Engineer: The target is the pyridoxamine 5'-phosphate oxidase N-terminal domain-containing protein from the Microgenomates group.

Target sequence: MKNREALKYIKDFLNNNFQMVIATNGKHPWIATVYYSTDKDLNIYFLSDPNTIHCRHIAKNPKIALSIADSPQKPASKKKGLQIYGLAEKISGMHKIVYALNLWRRTLGVTSNLYTYEGMLKKAVKGRMYKVIPKKIKFFNEELWDEGKEPILEV

Starting minibinder: DDADSLSPEDLKLLKKFLHFMGLNDELWDEFLSKLKKRGMSPKSVGSIMEEFLDKVPEEKKEMMQLFIEFLKN

Co-folded model of the target and the binder:
Amino acid sequence: MKNREALKYIKDFLNNNFQMVIATNGKHPWIATVYYSTDKDLNIYFLSDPNTIHCRHIAKNPKIALSIADSPQKPASKKKGLQIYGLAEKISGMHKIVYALNLWRRTLGVTSNLYTYEGMLKKAVKGRMYKVIPKKIKFFNEELWDEGKEPILEV
Amino acid sequence: DDADSLSPEDLKLLKKFLHFMGLNDELWDEFLSKLKKRGMSPKSVGSIMEEFLDKVPEEKKEMMQLFIEFLKN
């Protein structure tokens, strides 16, 4: 009931955003900002150079965290964002077609600016595809829940 | 194994994208026929898209070329 309603808000939030900060684990923690796309099952896809620090970390440890937040936020405004624990893995190139098509669909649904889509593709051309399978999702939305009262969904 | 093919839903989305790029249903049927013969891969999709570039309106050609480059690399 409320979990199904929370999933609808999570899907809407994912579809209205384009970048995430991914946190990875290696000799030390690391972060990177990457563009992403999603599928209907909440899997999250990104393209990145396998030789980057975050991708080298993923190759040895698939456990990652990620954050997506509305920006900019004023200090007193009600906050909205996603915090996710998930498993990241490099996947086959066939998903490149799915990634590009979903990114196109989402840019038309959120913006009509074709330059945004072209900009994302230009950055993605030489990357390798990674999939994040979410395991825990915290959707904080102070319009819906007081701070600390938001649910953590296990998936 | 990783999926080496597009789902029916993904094919429907590809069709919508190609219609957005100016290809009518007859050109989609040609595209799909070539794809079935060459096999499902990013390079095959990109190569076939290249063959249809002259059917894409001028203002959309750069976007299609980027999509093709993305798939072939």

Analyst: All structures and changes in binding discussed here are predictions rather than measurements.

Engineer: The first design makes the change Pro42Ile in the binder's third helix, where proline rests against the target's Gly93 and Met94. What happens?

Analyst: The change is computed to be neutral, so the starting binder remains the parent sequence. Isoleucine keeps the target's Met94, leaves Gly93 and reaches Lys96 and Ile97. The contacts gained may simply balance what is lost.

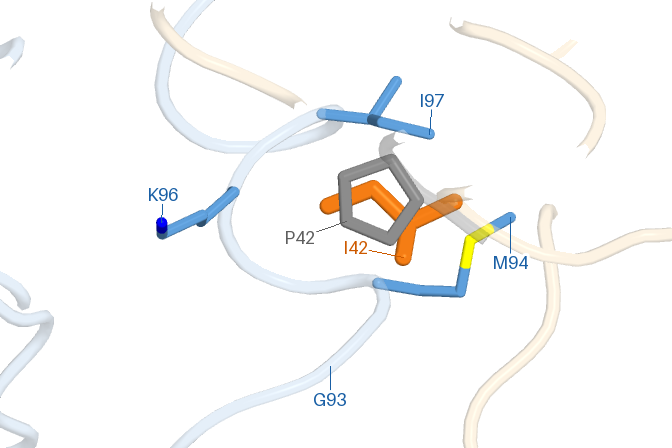
Pro42Ile, with the old side chain in gray, the new one in orange, and the target's Gly93, Met94, Lys96 and Ile97 in blue. Dashes in these pictures mark polar contacts in a single prediction; the text goes by what most predictions agree on, which may be fewer bonds.

Engineer: In the binder's first helix, Lys16 lies against the target's Trp104. How does Lys16Gln fare?

Analyst: It is computed to be favorable and enters the parent sequence. Glutamine still meets Trp104, while binder Pro42 gains the target's Ile97 and binder Leu6 loses Met94. A neutral amide may suit this spot better than a positive charge, though the contacts don't establish that.

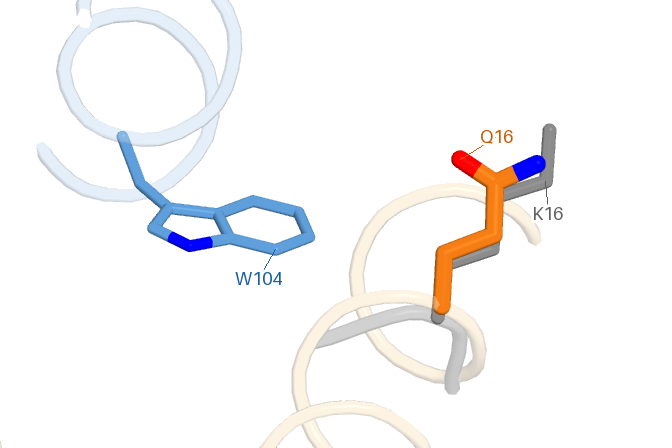
Lys16Gln beside the target's Trp104.

Engineer: What about Phe70Trp in the fourth helix? The phenylalanine sits among the target's Leu47, Lys96, Tyr99, Ala100, Leu121, Ala124 and Val125, with a backbone hydrogen bond to Lys96.

Analyst: That is computed to be unfavorable, and Phe70 stays. Tryptophan reaches the target's Met129 and adds a hydrogen bond to the Lys96 backbone, but loses Ala100. Other contacts shift too, with binder Leu6 and Pro42 both leaving the target's Ile97. The larger ring probably fits this pocket only by altering how the binder sits.

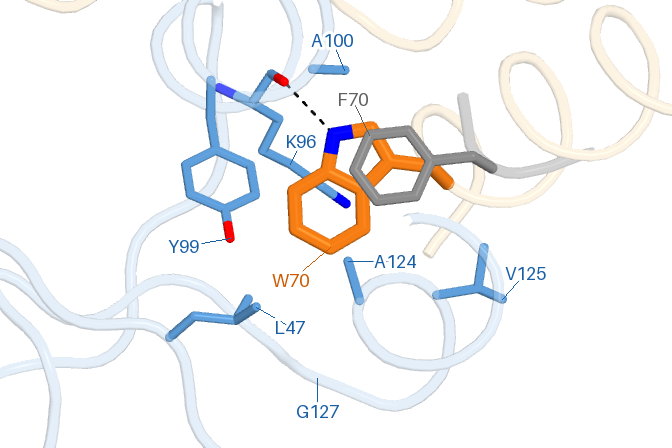
Phe70Trp among target residues including Leu47, Lys96, Tyr99, Ala100 and Val125.

Engineer: Phe17, in the binder's first helix, contacts the target's Leu101 and Trp104. What does Phe17Leu do?

Analyst: The computed effect is strongly unfavorable, so the parent sequence keeps phenylalanine. This design cannot be placed reliably on the target, which leaves its contacts unknown. Leucine is also hydrophobic, so the size or flat face of the ring may be what matters.

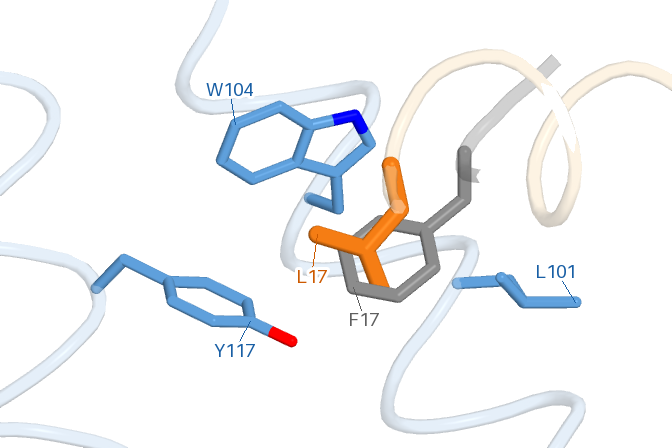
Phe17Leu with the target's Leu101, Trp104 and Tyr117.

Engineer: Met40 sits in a binder loop and only grazes the target's Met94 and Ile97. And Met40Gln?

Analyst: This change is computed to be favorable and is carried forward. Glutamine just brushes Ile97, and binder Asp10 loses its contact with the target's Val98, so the contacts don't explain the gain. A polar side chain may be better suited to a position with so little target surface to cover.

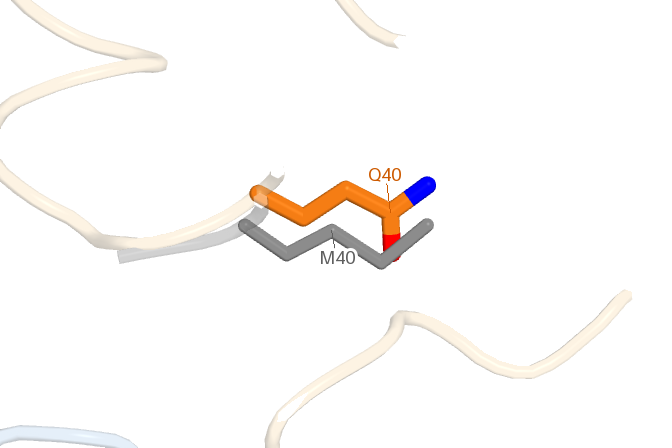
Met40Gln, with no target residue near enough to be drawn.

Engineer: Near the binder's N-terminus, Ala3 makes only glancing contact with the target's His95. What comes of Ala3Met?

Analyst: Computed to be favorable, it joins the parent sequence. Methionine lies across the target's Met94, His95 and Val98. Binder Leu6, Asp10 and Phe20 also pick up the target's Met94, Val98 and Leu108, respectively. The long, flexible side chain likely covers a largely nonpolar patch beyond alanine's reach.

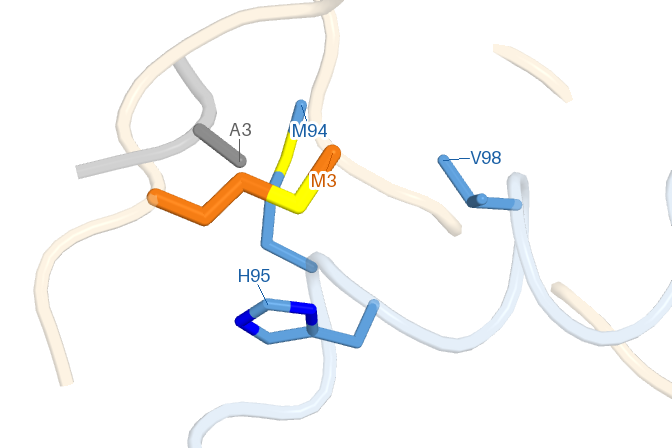
Ala3Met with the target's Met94, His95 and Val98.

Engineer: Asp10 in the binder's first helix now touches the target's Val98. How does Asp10Gln compare?

Analyst: It is computed to be unfavorable, and aspartate stays. Glutamine keeps the Val98 contact, but binder Leu71 leaves the target's Lys96, and binder Glu62 comes near the target's Glu118. Repulsion between those glutamates could contribute, although nothing at position 10 itself shows a clear cause.

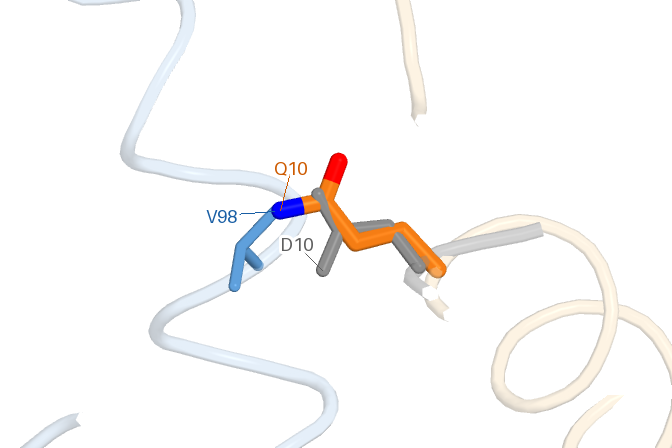
Asp10Gln next to the target's Val98.

Engineer: Asp54, in the binder's third helix, has no lasting contact with the target. What is the result of Asp54Pro?

Analyst: Predicted binding is essentially unchanged, and the parent sequence stands. Proline doesn't engage the target either, which probably accounts for the result. Proline often disrupts helices, however, so this is no assurance that folding is unaffected.

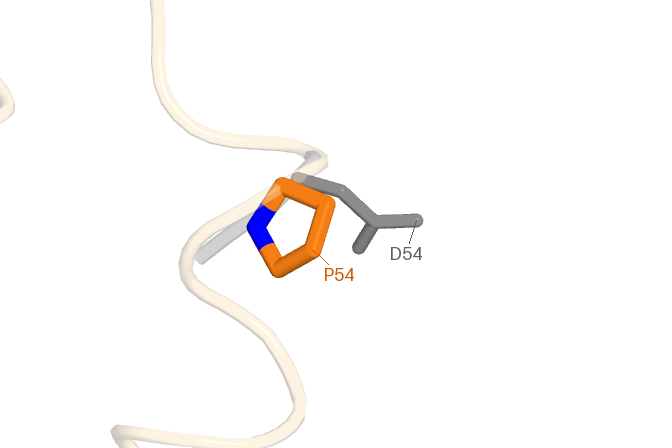
Asp54Pro, with no target residue close enough to show.

Engineer: Leu14 in the binder's first helix leans on the target's Leu101. What about Leu14Gly?

Analyst: The change is computed to be unfavorable and is dropped. Glycine hardly reaches Leu101, and a new contact between binder Met63 and the target's Leu114 apparently doesn't compensate. Removing the side chain likely leaves a hydrophobic gap, and glycine may also loosen the helix.

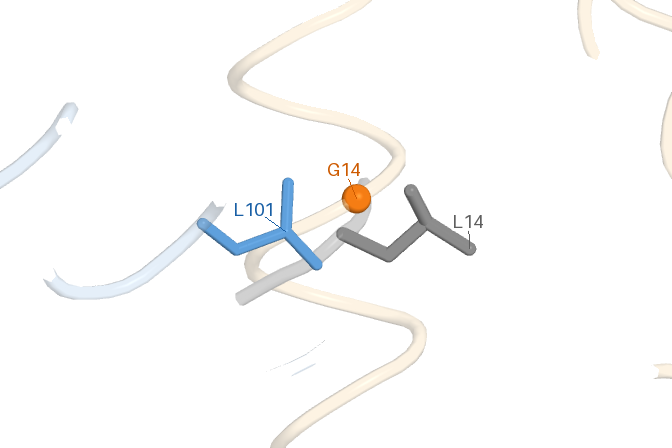
Leu14Gly with the target's Leu101.

Engineer: Gln40Met restores the binder's original loop residue, replacing a glutamine that skims the target's Met94 and Ile97. How does that go?

Analyst: It is computed to be strongly unfavorable, so Gln40 remains. Methionine only brushes Met94, and binder Met63 gains the target's Leu114, neither of which explains so large a drop. Still, the predictions prefer glutamine here with either alanine or methionine at binder position 3.

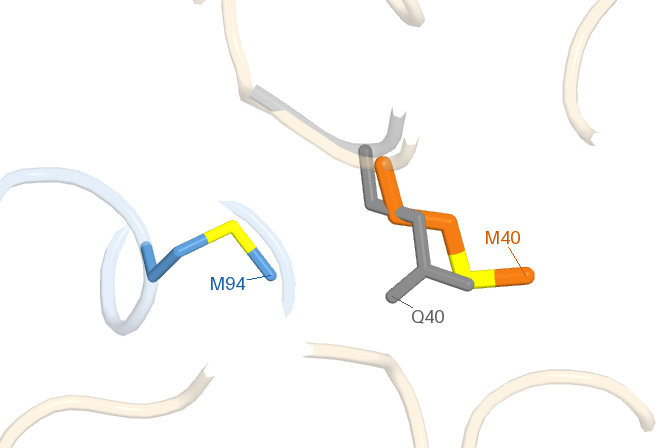
Gln40Met near the target's Met94.

Engineer: The binder's Asp1 sits against the target's Ser92 and hydrogen bonds to its backbone and side chain. What does Asp1Asn do?

Analyst: The computed effect is neutral, and the parent sequence keeps Asp1. Asparagine has no persistent target contact, and binder Leu6 loses the target's Met94. Hydrogen bonds at a mobile chain end may be worth little because water can readily replace them.

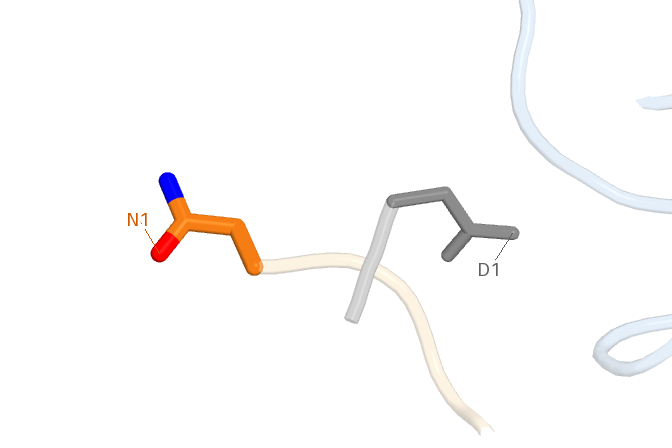
Asp1Asn, with the old binder overlaid on the new pose and no target residue near enough to be drawn.

Engineer: Leu6, in the binder's opening loop, nestles against the target's Met94 and Ile97. And Leu6Phe?

Analyst: That change is computed to be strongly unfavorable, and leucine is retained. Phenylalanine touches the same residues, but binder Phe70 loses the target's Tyr99 and binder Leu71 loses Lys96. The rigid ring may be too bulky here, disturbing how the fourth helix meets the target.

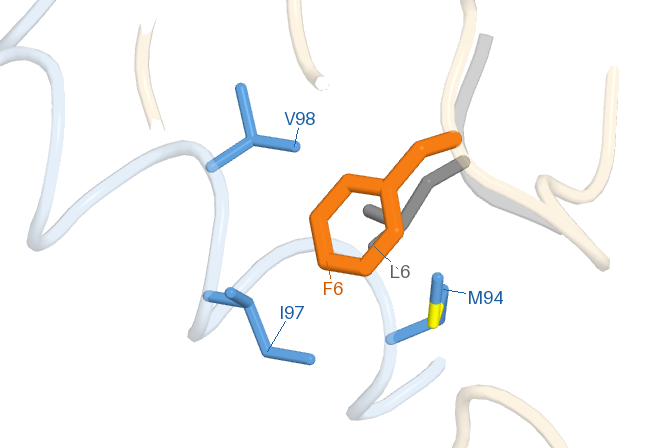
Leu6Phe with the target's Met94, Ile97 and Val98.

Engineer: Phe17Tyr adds a hydroxyl to the binder ring that meets the target's Leu101 and Trp104. What follows?

Analyst: The prediction is unfavorable, so Phe17 stays. Tyrosine holds both contacts, while binder Leu6 and Leu13 lose the target's Met94 and Asn102, respectively, and binder Glu62 approaches the target's like-charged Glu118. Taken with the leucine result, this suggests that the site prefers an aromatic ring without a polar tip.

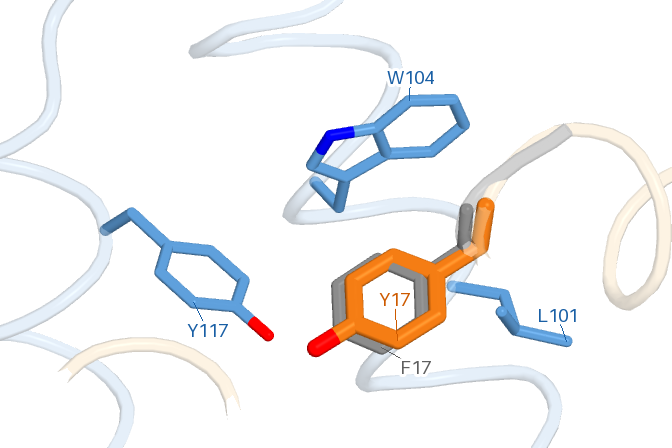
Phe17Tyr with the target's Leu101, Trp104 and Tyr117.

Engineer: In the binder's fourth helix, Leu66 contacts the target's Glu118, Leu121 and Lys122. How does Leu66Ala turn out?

Analyst: It is computed to be unfavorable and isn't kept. Alanine reaches only Lys122, and binder Phe70 loses the target's Val125. Leucine probably supplies useful nonpolar packing and helps seat Phe70, a helical turn away.

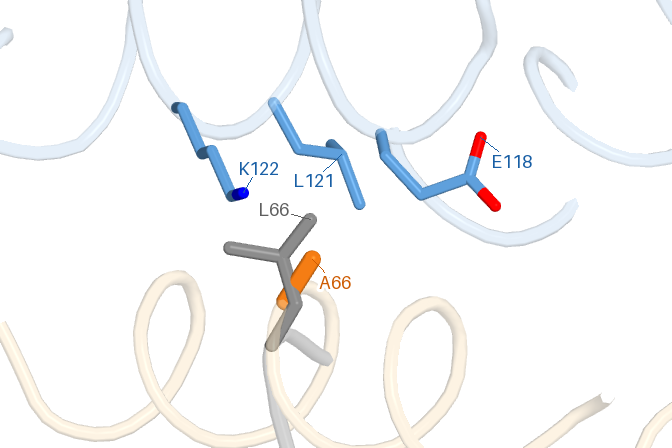
Leu66Ala with the target's Glu118, Leu121 and Lys122.

Engineer: Back at binder Asp10, beside the target's Val98, what does Asp10Phe give?

Analyst: A strongly unfavorable computed result, leaving the parent sequence as it is. The ring spreads over the target's Met94, Ile97 and Val98, and binder Glu62 forms a salt bridge with the target's Lys122. However, binder Met3 loses the target's His95 and Val98, and binder Phe70 loses Tyr99. Phenylalanine may compete with Met3 for the same surface. Since glutamine also fares worse, aspartate's small size or its charge may matter.

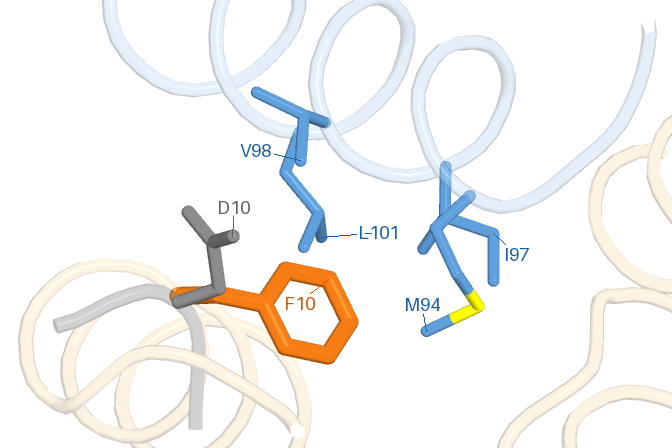
Asp10Phe with the target's Met94, Ile97, Val98 and Leu101.

Engineer: Binder Pro42 now rests on the target's Gly93, Met94 and Ile97. What about Pro42Met?

Analyst: This is computed to be strongly unfavorable, and proline stays. Methionine trades the target's Met94 for Lys96, which binder Leu71 no longer touches, while binder Asn73 gains a backbone hydrogen bond to the target's Arg128. Isoleucine, neutral in an earlier parent sequence, also reaches Lys96 but keeps Met94. The cost may therefore lie in leaving Met94 or displacing Leu71.

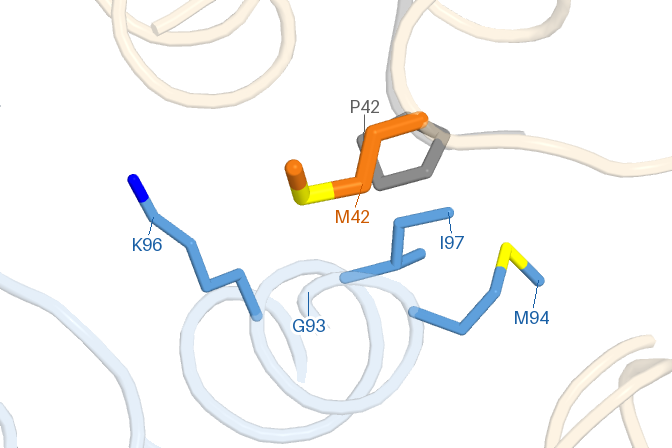
Pro42Met with the target's Gly93, Met94, Lys96 and Ile97.

Engineer: Binder Met3 covers the target's Met94, His95 and Val98. How does Met3Phe compare?

Analyst: The two are computed to be about equal, so methionine remains. Phenylalanine covers the same residues. Binder Ser41 gains the target's Met94, while binder Leu6, Asp10 and Phe20 lose Met94, Val98 and Leu108, respectively. This patch seems to accept either large hydrophobic side chain.

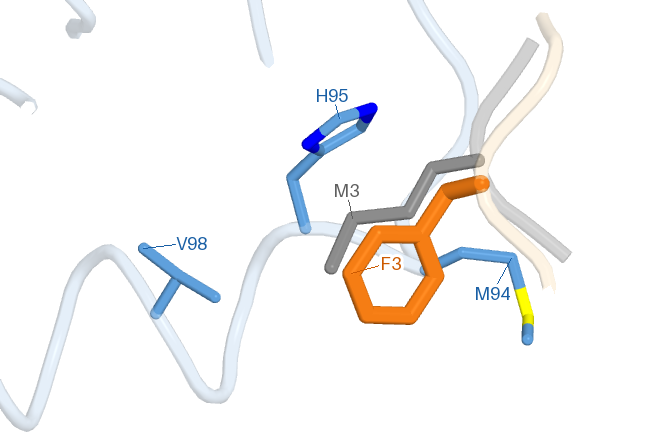
Met3Phe with the target's Met94, His95 and Val98.

Engineer: Ser5, in the binder's opening loop, is just within reach of the target's Met94. What happens with Ser5Val?

Analyst: Computed binding hardly moves, and serine is kept. Valine makes no consistent target contact, while binder Met63 gains the target's Leu114 and binder Leu6 loses Met94. The position is probably too peripheral for a nonpolar side chain to help.

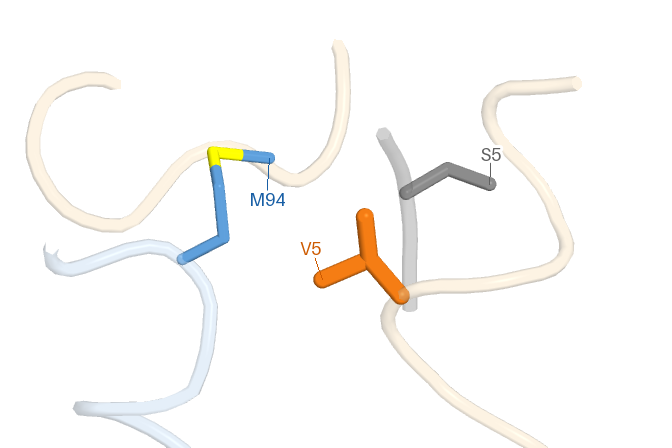
Ser5Val near the target's Met94.

Engineer: Which design is best overall?

Analyst: The one carrying Ala3Met/Lys16Gln/Met40Gln. Together these changes are computed to be strongly favorable relative to the start, and the interface is predicted with confidence.

Final sequence: DDMDSLSPEDLKLLKQFLHFMGLNDELWDEFLSKLKKRGQSPKSVGSIMEEFLDKVPEEKKEMMQLFIEFLKN

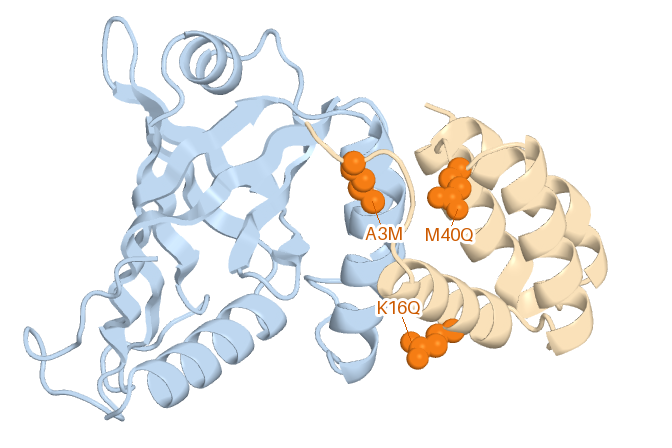
The whole final complex, with the target in pale blue, the binder in pale orange and the side chains that differ from the start as orange spheres.

Engineer: So what does this target want from a binder?

Analyst: The predictions favor closely fitted hydrophobic side chains along the target helix that runs from Met94 through Trp104. On the binder, that means Leu6 and Pro42 against the target's Met94 and Ile97, Leu14 against Leu101, and Phe17 against Leu101 and Trp104. Methionine or phenylalanine at binder position 3 extends this cover toward the target's His95 and Val98. From the binder's fourth helix, Phe70 fills the target pocket around Ala100, with Leu66 alongside on the target's Leu121. Binder Leu13 and Phe67 also lie in the modelled interface, though no design tests them.

Around that core, the predictions favor polar binder residues: glutamine at 16 and 40, and aspartate at 10. They argue against trimming Leu14, Phe17 or Leu66, adding a hydroxyl at 17, enlarging positions 6, 10 or 70, and placing methionine at 40 or 42. Added bulk is expected to help where it reaches uncovered surface without dislodging the binder's existing contacts.